Engineer: The target is a eukaryotic tRNA(adenine(34)) deaminase, an enzyme that converts adenosine to inosine at the tRNA wobble position.

Its sequence, possibly one domain of the protein, is: MDPFALMGEALLQAETALKLAEVPVGCVFVHPRLGMIGQGHNNTVASCNGTRHAELEAINQMAEQGYSVSTMAECILYVTVEPCIMCACALRHVGLKQVVFGCGNEKFGGCGSVLPVHSTVMPGLCQLEVVSGVRSEEAVALLRRFYAQENQEAPMPQKRTKRQLQLAEEAKSVLEVDR

The starting design is a helical minibinder of 67 residues: RREDREFSLQAAVAGALFDSGALLEQAREELRRRGVRDVERAYRRGERLRREFPGDPDVIRRILRFF

Where does it sit?

Analyst: It covers the target's helical surface around Ile85, Met86, Cys89 and His93, along with loops carrying Thr51, Phe108 and Val114. All structures and binding effects here are computed, not measured.

Engineer: What does the binder swap Glu47Gln do?

Analyst: It makes no appreciable difference in silico. Position 47, in the binder's third helix, has no stable contact with the target as either glutamate or glutamine, so its charge appears to matter little. The starting sequence remains the working design.

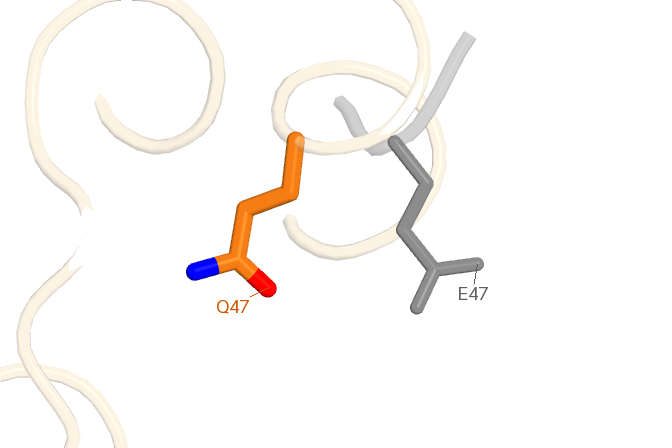
Glu47Gln, with the old side chain gray and the new one orange; target residues, blue in close-ups, are too distant to appear here. Only one of the repeated predictions is pictured each time, with dashes for its possible hydrogen bonds; only those that persist from model to model count as bonds in the text.

Engineer: How about Phe7Arg, Gln10Tyr and Phe67Pro together?

Analyst: That is a large predicted loss, and the variant cannot be placed reliably. In the working design, first-helix Phe7 rests against the target's Ile85, Phe108 and Val114, and Gln10 against its Cys84, Ile85, Met86 and Phe108. The binder's terminal Phe67 meets target Thr51. Charge or extra bulk may suit this largely nonpolar surface poorly, but no swap is isolated.

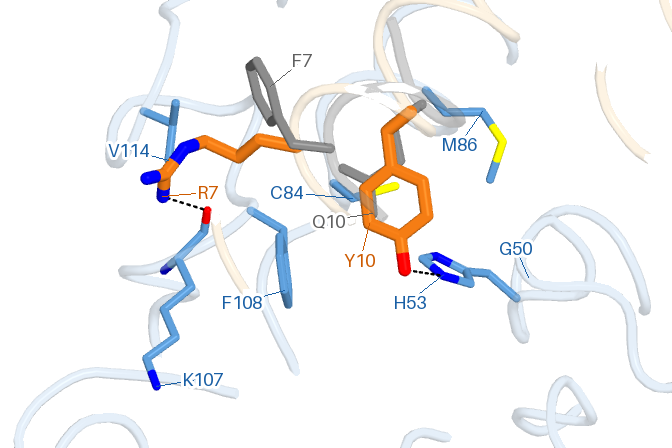
Gln10Tyr and Phe7Arg, with target residues including His53, Met86, Phe108 and Val114.

Engineer: And Arg2Leu, Glu30Arg and Phe67Tyr?

Analyst: The variant underperforms in silico, with no dependable pose. It removes binder Arg2's salt bridge to target Glu150, reverses a second-helix charge beside target Val114, and adds a hydroxyl to the ring that meets target Thr51. Any of these could contribute.

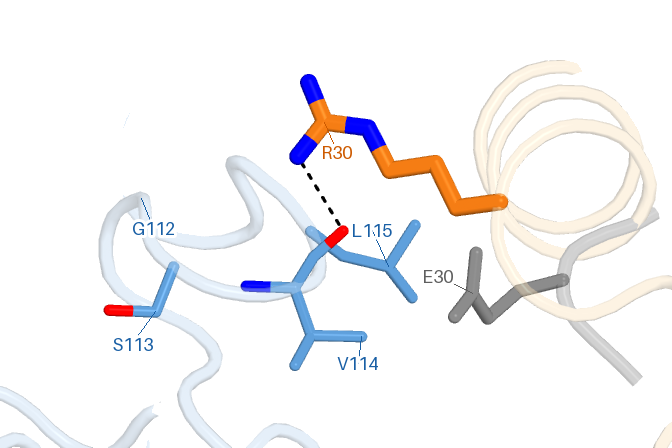
Glu30Arg beside the target's Gly112, Ser113, Val114 and Leu115.

Engineer: What happens with Leu17Lys alone?

Analyst: A predicted loss. The binder's Leu17, in its first helix, lies against the target's Cys89, Ala90 and His93. The lysine's placement is uncertain, but the cost of burying a charge there is a plausible explanation.

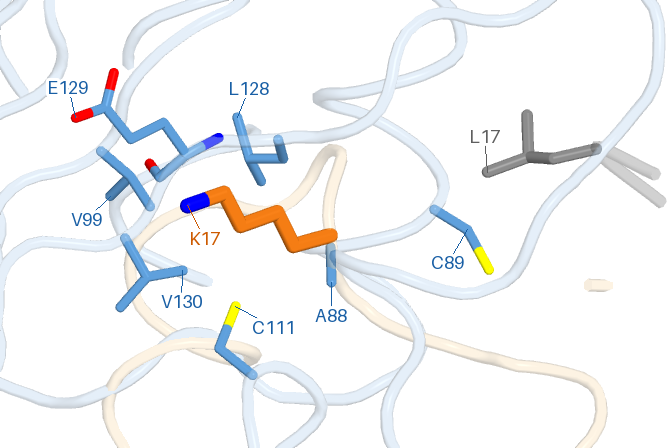
Leu17Lys laid onto the working design's pose, with target residues including Ala88, Cys89 and Val99.

Engineer: Suppose Glu3Lys, Gln10Leu and Leu17Asp are combined.

Analyst: They underperform badly in silico, leaving the new contacts unknown. Binder Glu3 normally pairs with target Lys107 and touches target Phe108. Besides reversing that charge, the variant removes the binder's Gln10 amide and again puts a charge at position 17, which may repeat the lysine's problem.

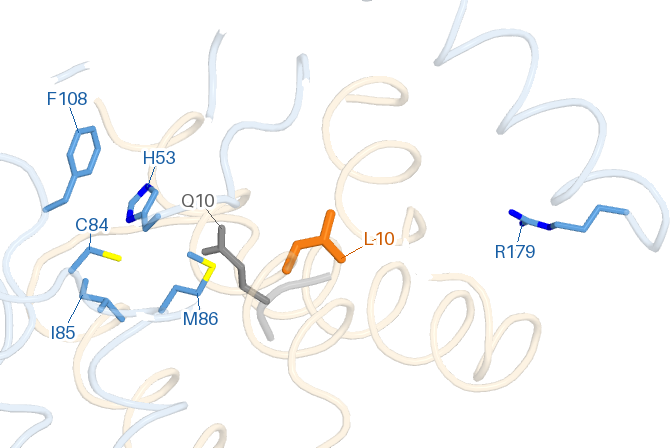
Gln10Leu among target residues including Cys84, Ile85, Met86 and Phe108.

Engineer: What about Phe7His, Phe18Met and Gln26Leu?

Analyst: The predicted loss is large, and no trustworthy arrangement emerges. Phe18, on a binder loop, ordinarily nestles among the target's Cys89, Arg92, Met122 and Leu125, while binder Gln26 only grazes target Leu115 and Pro116. Replacing both phenylalanines may erode hydrophobic packing, though the effects cannot be separated.

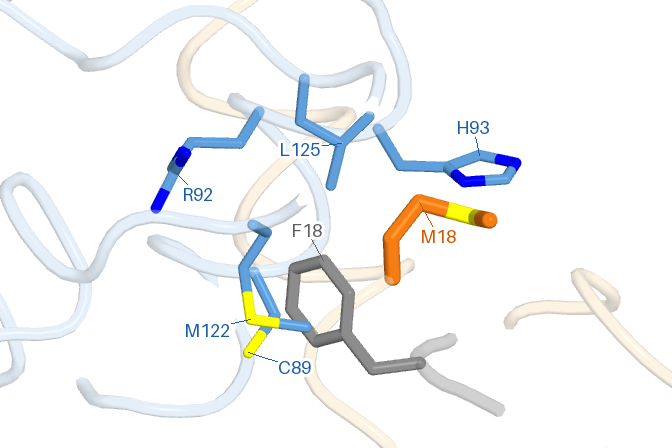
Phe18Met overlaid on the working design's pose, with target Cys89, Arg92, His93, Met122 and Leu125.

Engineer: How does Glu30Asp fare?

Analyst: It underperforms in silico. Binder Glu30 leans on target Val114, and aspartate keeps the charge with one methylene less. Reach or aspartate's weaker preference for helices could be responsible, but the modelled complex is too uncertain to tell.

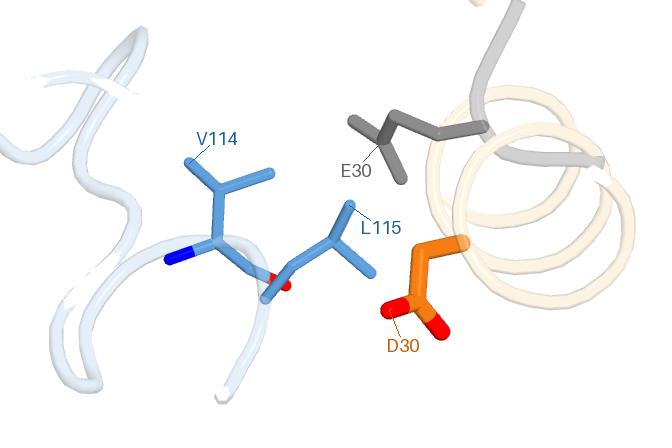
Glu30Asp next to the target's Val114 and Leu115.

Engineer: What comes of Ser20Asn, Leu31Ala and Asp38Arg?

Analyst: A large predicted gain, so this becomes the working design. Where the binder's loop residue Ser20 only brushes target Met122, the longer Asn20 hydrogen-bonds to the backbone of target Val121. Arg38, on another binder loop, forms a salt bridge with target Asp178, whereas Asp38 has no lasting contact. Position 31 has none before or after.

The pose also shifts. Binder Gln10 gains a hydrogen bond to the target's Ile85 backbone, and binder Gln26 meets target Leu115 and hydrogen-bonds to target Thr120. The binder's Arg2 loses its salt bridge, and its Phe7 leaves target Phe108 and Val114. The new polar links plausibly help, but the credit belongs to the set.

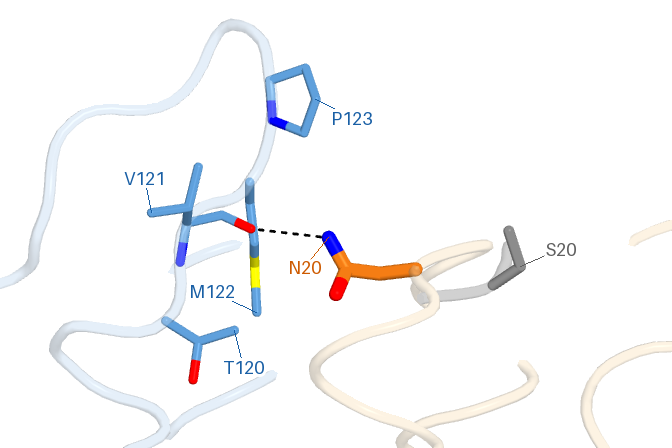
Ser20Asn with the target's Thr120, Val121, Met122 and Pro123.

Engineer: From there, what do Arg2Ser, Ala22Val and Arg34Met do?

Analyst: They underperform by a wide margin in silico, without a credible pose. Binder Arg2 now has no regular partner, and Ala22 only skims target Thr120. The binder's second-helix Arg34, however, hydrogen-bonds to the backbone of target Lys107. A methionine side chain cannot do that, which may be part of the cost.

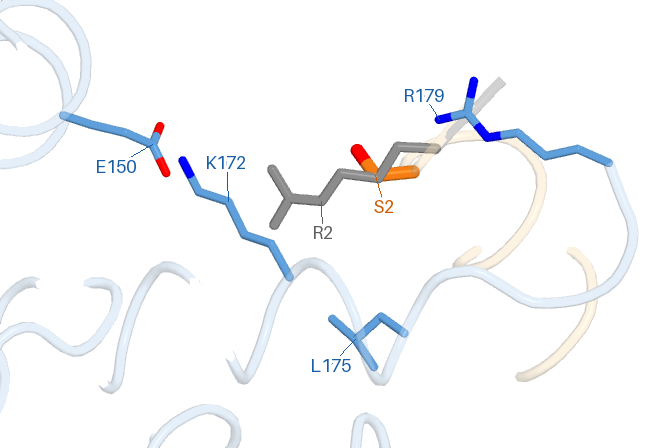
Arg2Ser laid onto the working design's pose, with target Glu150, Lys172, Leu175 and Arg179.

Engineer: And Glu3Asn, Glu6Asp and Gln10Lys, all in the first helix?

Analyst: The result is a heavy predicted loss. In a shifted pose, binder Asn3 lacks the salt bridge to target Lys107, and position 6 moves from target Phe108 to Gly50. Binder Lys10 still touches target Met86 and Phe108 but lacks the hydrogen bond to the Ile85 backbone. Lysine may be a poor substitute for that neutral amide, although the other swaps cloud the inference.

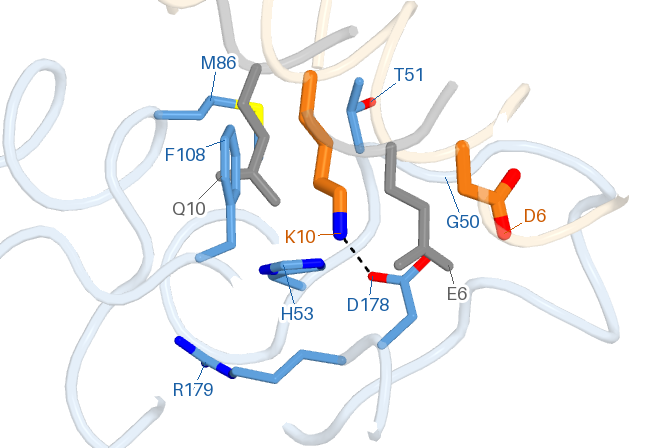
Gln10Lys and Glu6Asp, with target residues including Gly50, His53, Met86 and Phe108.

Engineer: What does Ala27Leu do by itself?

Analyst: It outperforms the working design in silico and is carried forward. Alanine in the binder's second helix scarcely reaches target Leu115, while leucine packs against it, probably filling spare hydrophobic space. The pose adjusts too: binder Gln10 adds a hydrogen bond to the target's Met86 backbone, and binder Arg45 engages the target's Val174 backbone and Leu175.

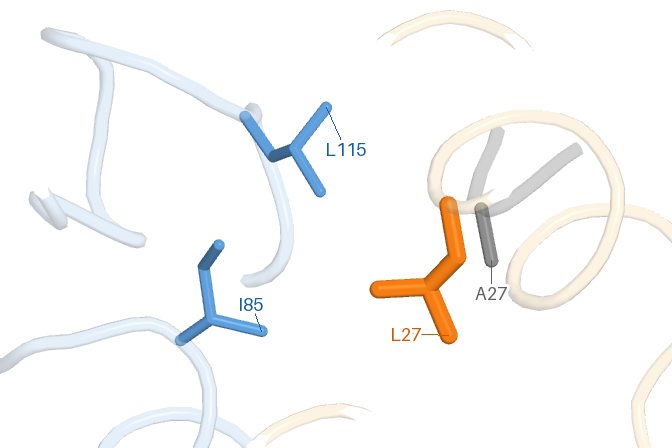
Ala27Leu near the target's Ile85 and Leu115.

Engineer: How about Glu3Phe?

Analyst: It comes out about level in silico and is not kept. The phenylalanine retains contact with target Phe108 but gives up the salt bridge to target Lys107. Either that bridge is dispensable or aromatic packing compensates for it.

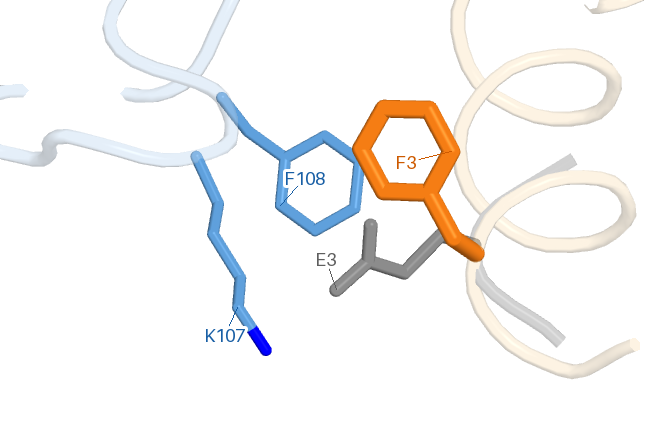
Glu3Phe beside the target's Lys107 and Phe108.

Engineer: Take Leu17Ala, Arg41Glu and Arg45Tyr together.

Analyst: They bring a large predicted loss. Binder Ala17 still touches target Cys89 and His93, and its backbone hydrogen-bonds to the latter, but it no longer reaches target Ala90. In the binder's third helix, Tyr45 loses arginine's contacts with target Val174, Leu175 and Glu176, and Glu41 loses a faint contact with that same glutamate. Thinner packing and lost hydrogen bonds could both matter.

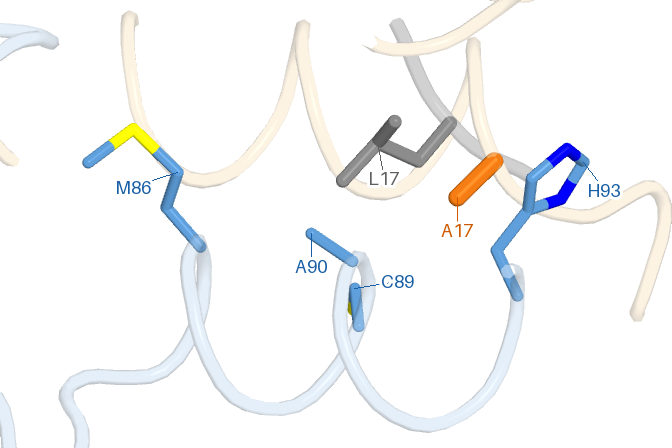
Leu17Ala with the target's Met86, Cys89, Ala90 and His93.

Engineer: What about Glu3Asp, Val13Trp and Phe67Thr?

Analyst: This variant underperforms in silico. Binder Asp3 keeps the salt bridge, Trp13 extends from target Met86 to Thr51 and Leu56, and binder Thr67 hydrogen-bonds to target Asn49 and Thr51. Those contacts do not explain the loss, though some packing disappears elsewhere: binder Leu23 leaves target Cys89, and binder Ile60 leaves target Ile59.

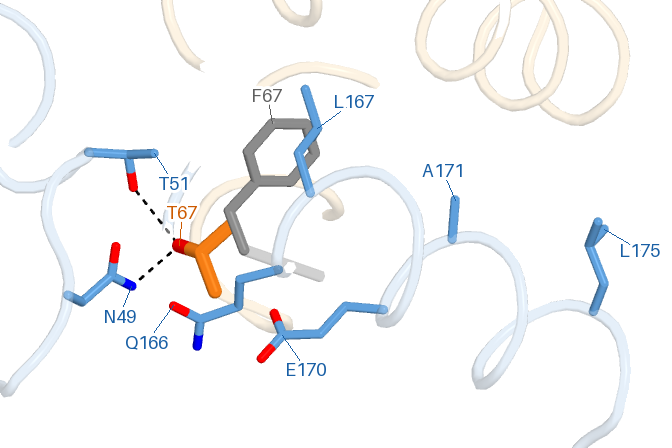
Phe67Thr with target residues including Asn49, Thr51 and Leu175.

Engineer: And Ser8Ile, Gln26Val and Ile60Phe?

Analyst: The predicted loss is steep. Binder Val26 keeps target Leu115 but loses Pro116 and the hydrogen bond to Thr120. In the binder's fourth helix, Phe60 stays on target Ile59 while trading Ala90 for His93 and Val94. Binder Ile8 makes only glancing contact with target Asp178. The missing amide or the bulkier ring could be responsible.

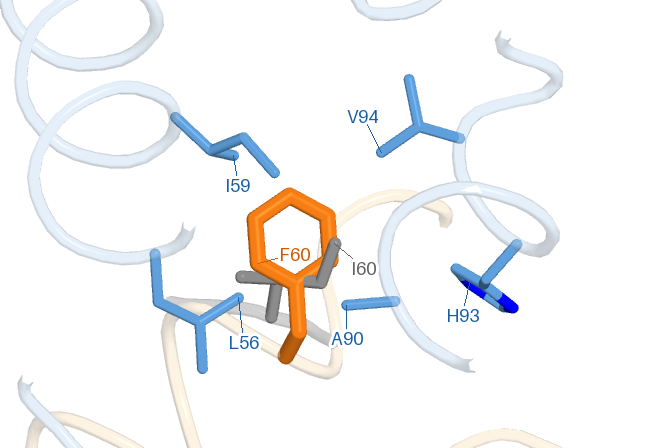
Ile60Phe among the target's Leu56, Ile59, Ala90, His93 and Val94.

Engineer: How do Glu3Arg, Leu9Ser and Phe66Tyr fare?

Analyst: They underperform severely in silico, and the pose is unresolved. The binder's first-helix Leu9 normally covers target Gly50 and Thr51, which a small polar serine may do poorly. Binder Arg3 could also repel target Lys107. Binder Phe66 hardly reaches target Ala171, so its contacts offer little clue.

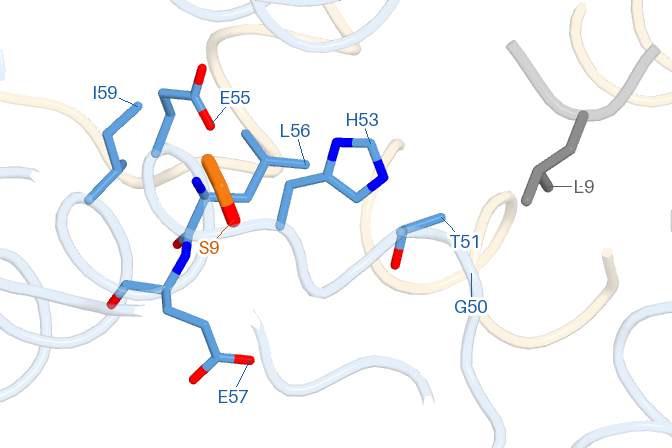
Leu9Ser overlaid on the working design's pose, with target residues including Gly50, Thr51 and His53.

Engineer: What is the effect of Gln10Val alone?

Analyst: A predicted loss. Valine touches only target Ile85, giving up the target's Cys84, Met86 and Phe108 and the backbone hydrogen bonds. The binder's Glu3 and Phe7 also lose packing. Glutamine's length and neutral amide seem to suit this spot, consistent with the losses in variants carrying tyrosine, leucine or lysine here.

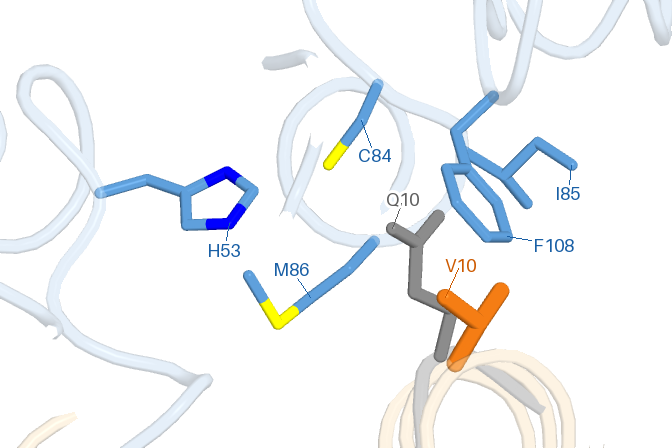
Gln10Val with the target's His53, Cys84, Ile85, Met86 and Phe108.

Engineer: What about Val36Ile, Glu47Gln and Leu64Phe?

Analyst: The variant outperforms the working design in silico and replaces it. In the binder's fourth helix, Phe64 keeps leucine's backbone hydrogen bond to target Asn49 and its packing against target Thr51, Arg52, Leu56 and Asn60, while adding Glu57. The pose shifts, costing binder Arg45 its bond to target Val174 and its packing on Leu175, and parting binder Ile60 from target Ala90. Binder positions 36 and 47 make no persistent target contact, and Glu47Gln alone is neutral in the starting design. The broader ring is therefore the likeliest contributor, though it is not isolated.

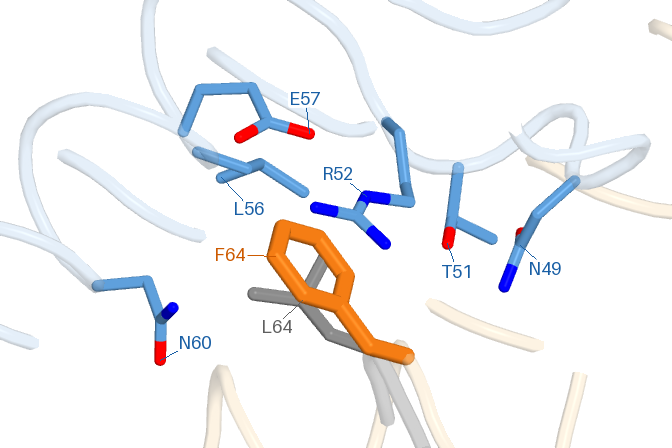
Leu64Phe with the target's Asn49, Thr51, Arg52, Leu56, Glu57 and Asn60.

Engineer: Which design is best overall?

Analyst: That one, carrying Ser20Asn, Ala27Leu, Leu31Ala, Val36Ile, Asp38Arg, Glu47Gln and Leu64Phe. It far outperforms the start in silico, and its interface is predicted with confidence.

Its sequence is: RREDREFSLQAAVAGALFDNGALLEQLREEARRRGIRRVERAYRRGQRLRREFPGDPDVIRRIFRFF

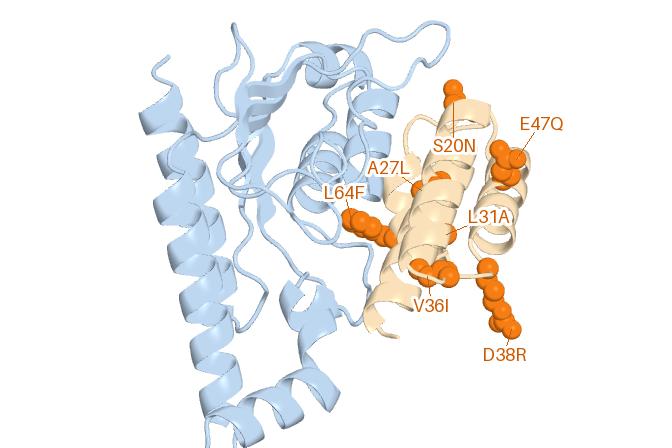
The whole final complex, with the target pale blue, the binder pale orange and side chains that differ from the start as orange spheres.

Engineer: So what does this target want from a binder?

Analyst: The predictions favor hydrophobic packing combined with neutral amides that reach the target's backbone. Single swaps support glutamine at binder position 10 for target Ile85 and Met86, leucine at 17 for target Cys89, Ala90 and His93, leucine at 27 for target Leu115, and glutamate over aspartate at 30 beside target Val114.

Combined swaps more tentatively favor the binder's Phe7, Leu9, Phe18, Ile60 and Phe64 for packing, and its Asn20, Gln26 and Arg34 for hydrogen bonds. Binder Arg38 accompanies a large predicted gain, but its salt bridge is not among the final contacts.

The predictions disfavor charge at binder position 17, shorter side chains at 10 or 30, and replacing several interface residues at once. Position 3 tolerates phenylalanine and position 47 glutamine, and added contacts do not guarantee a predicted gain.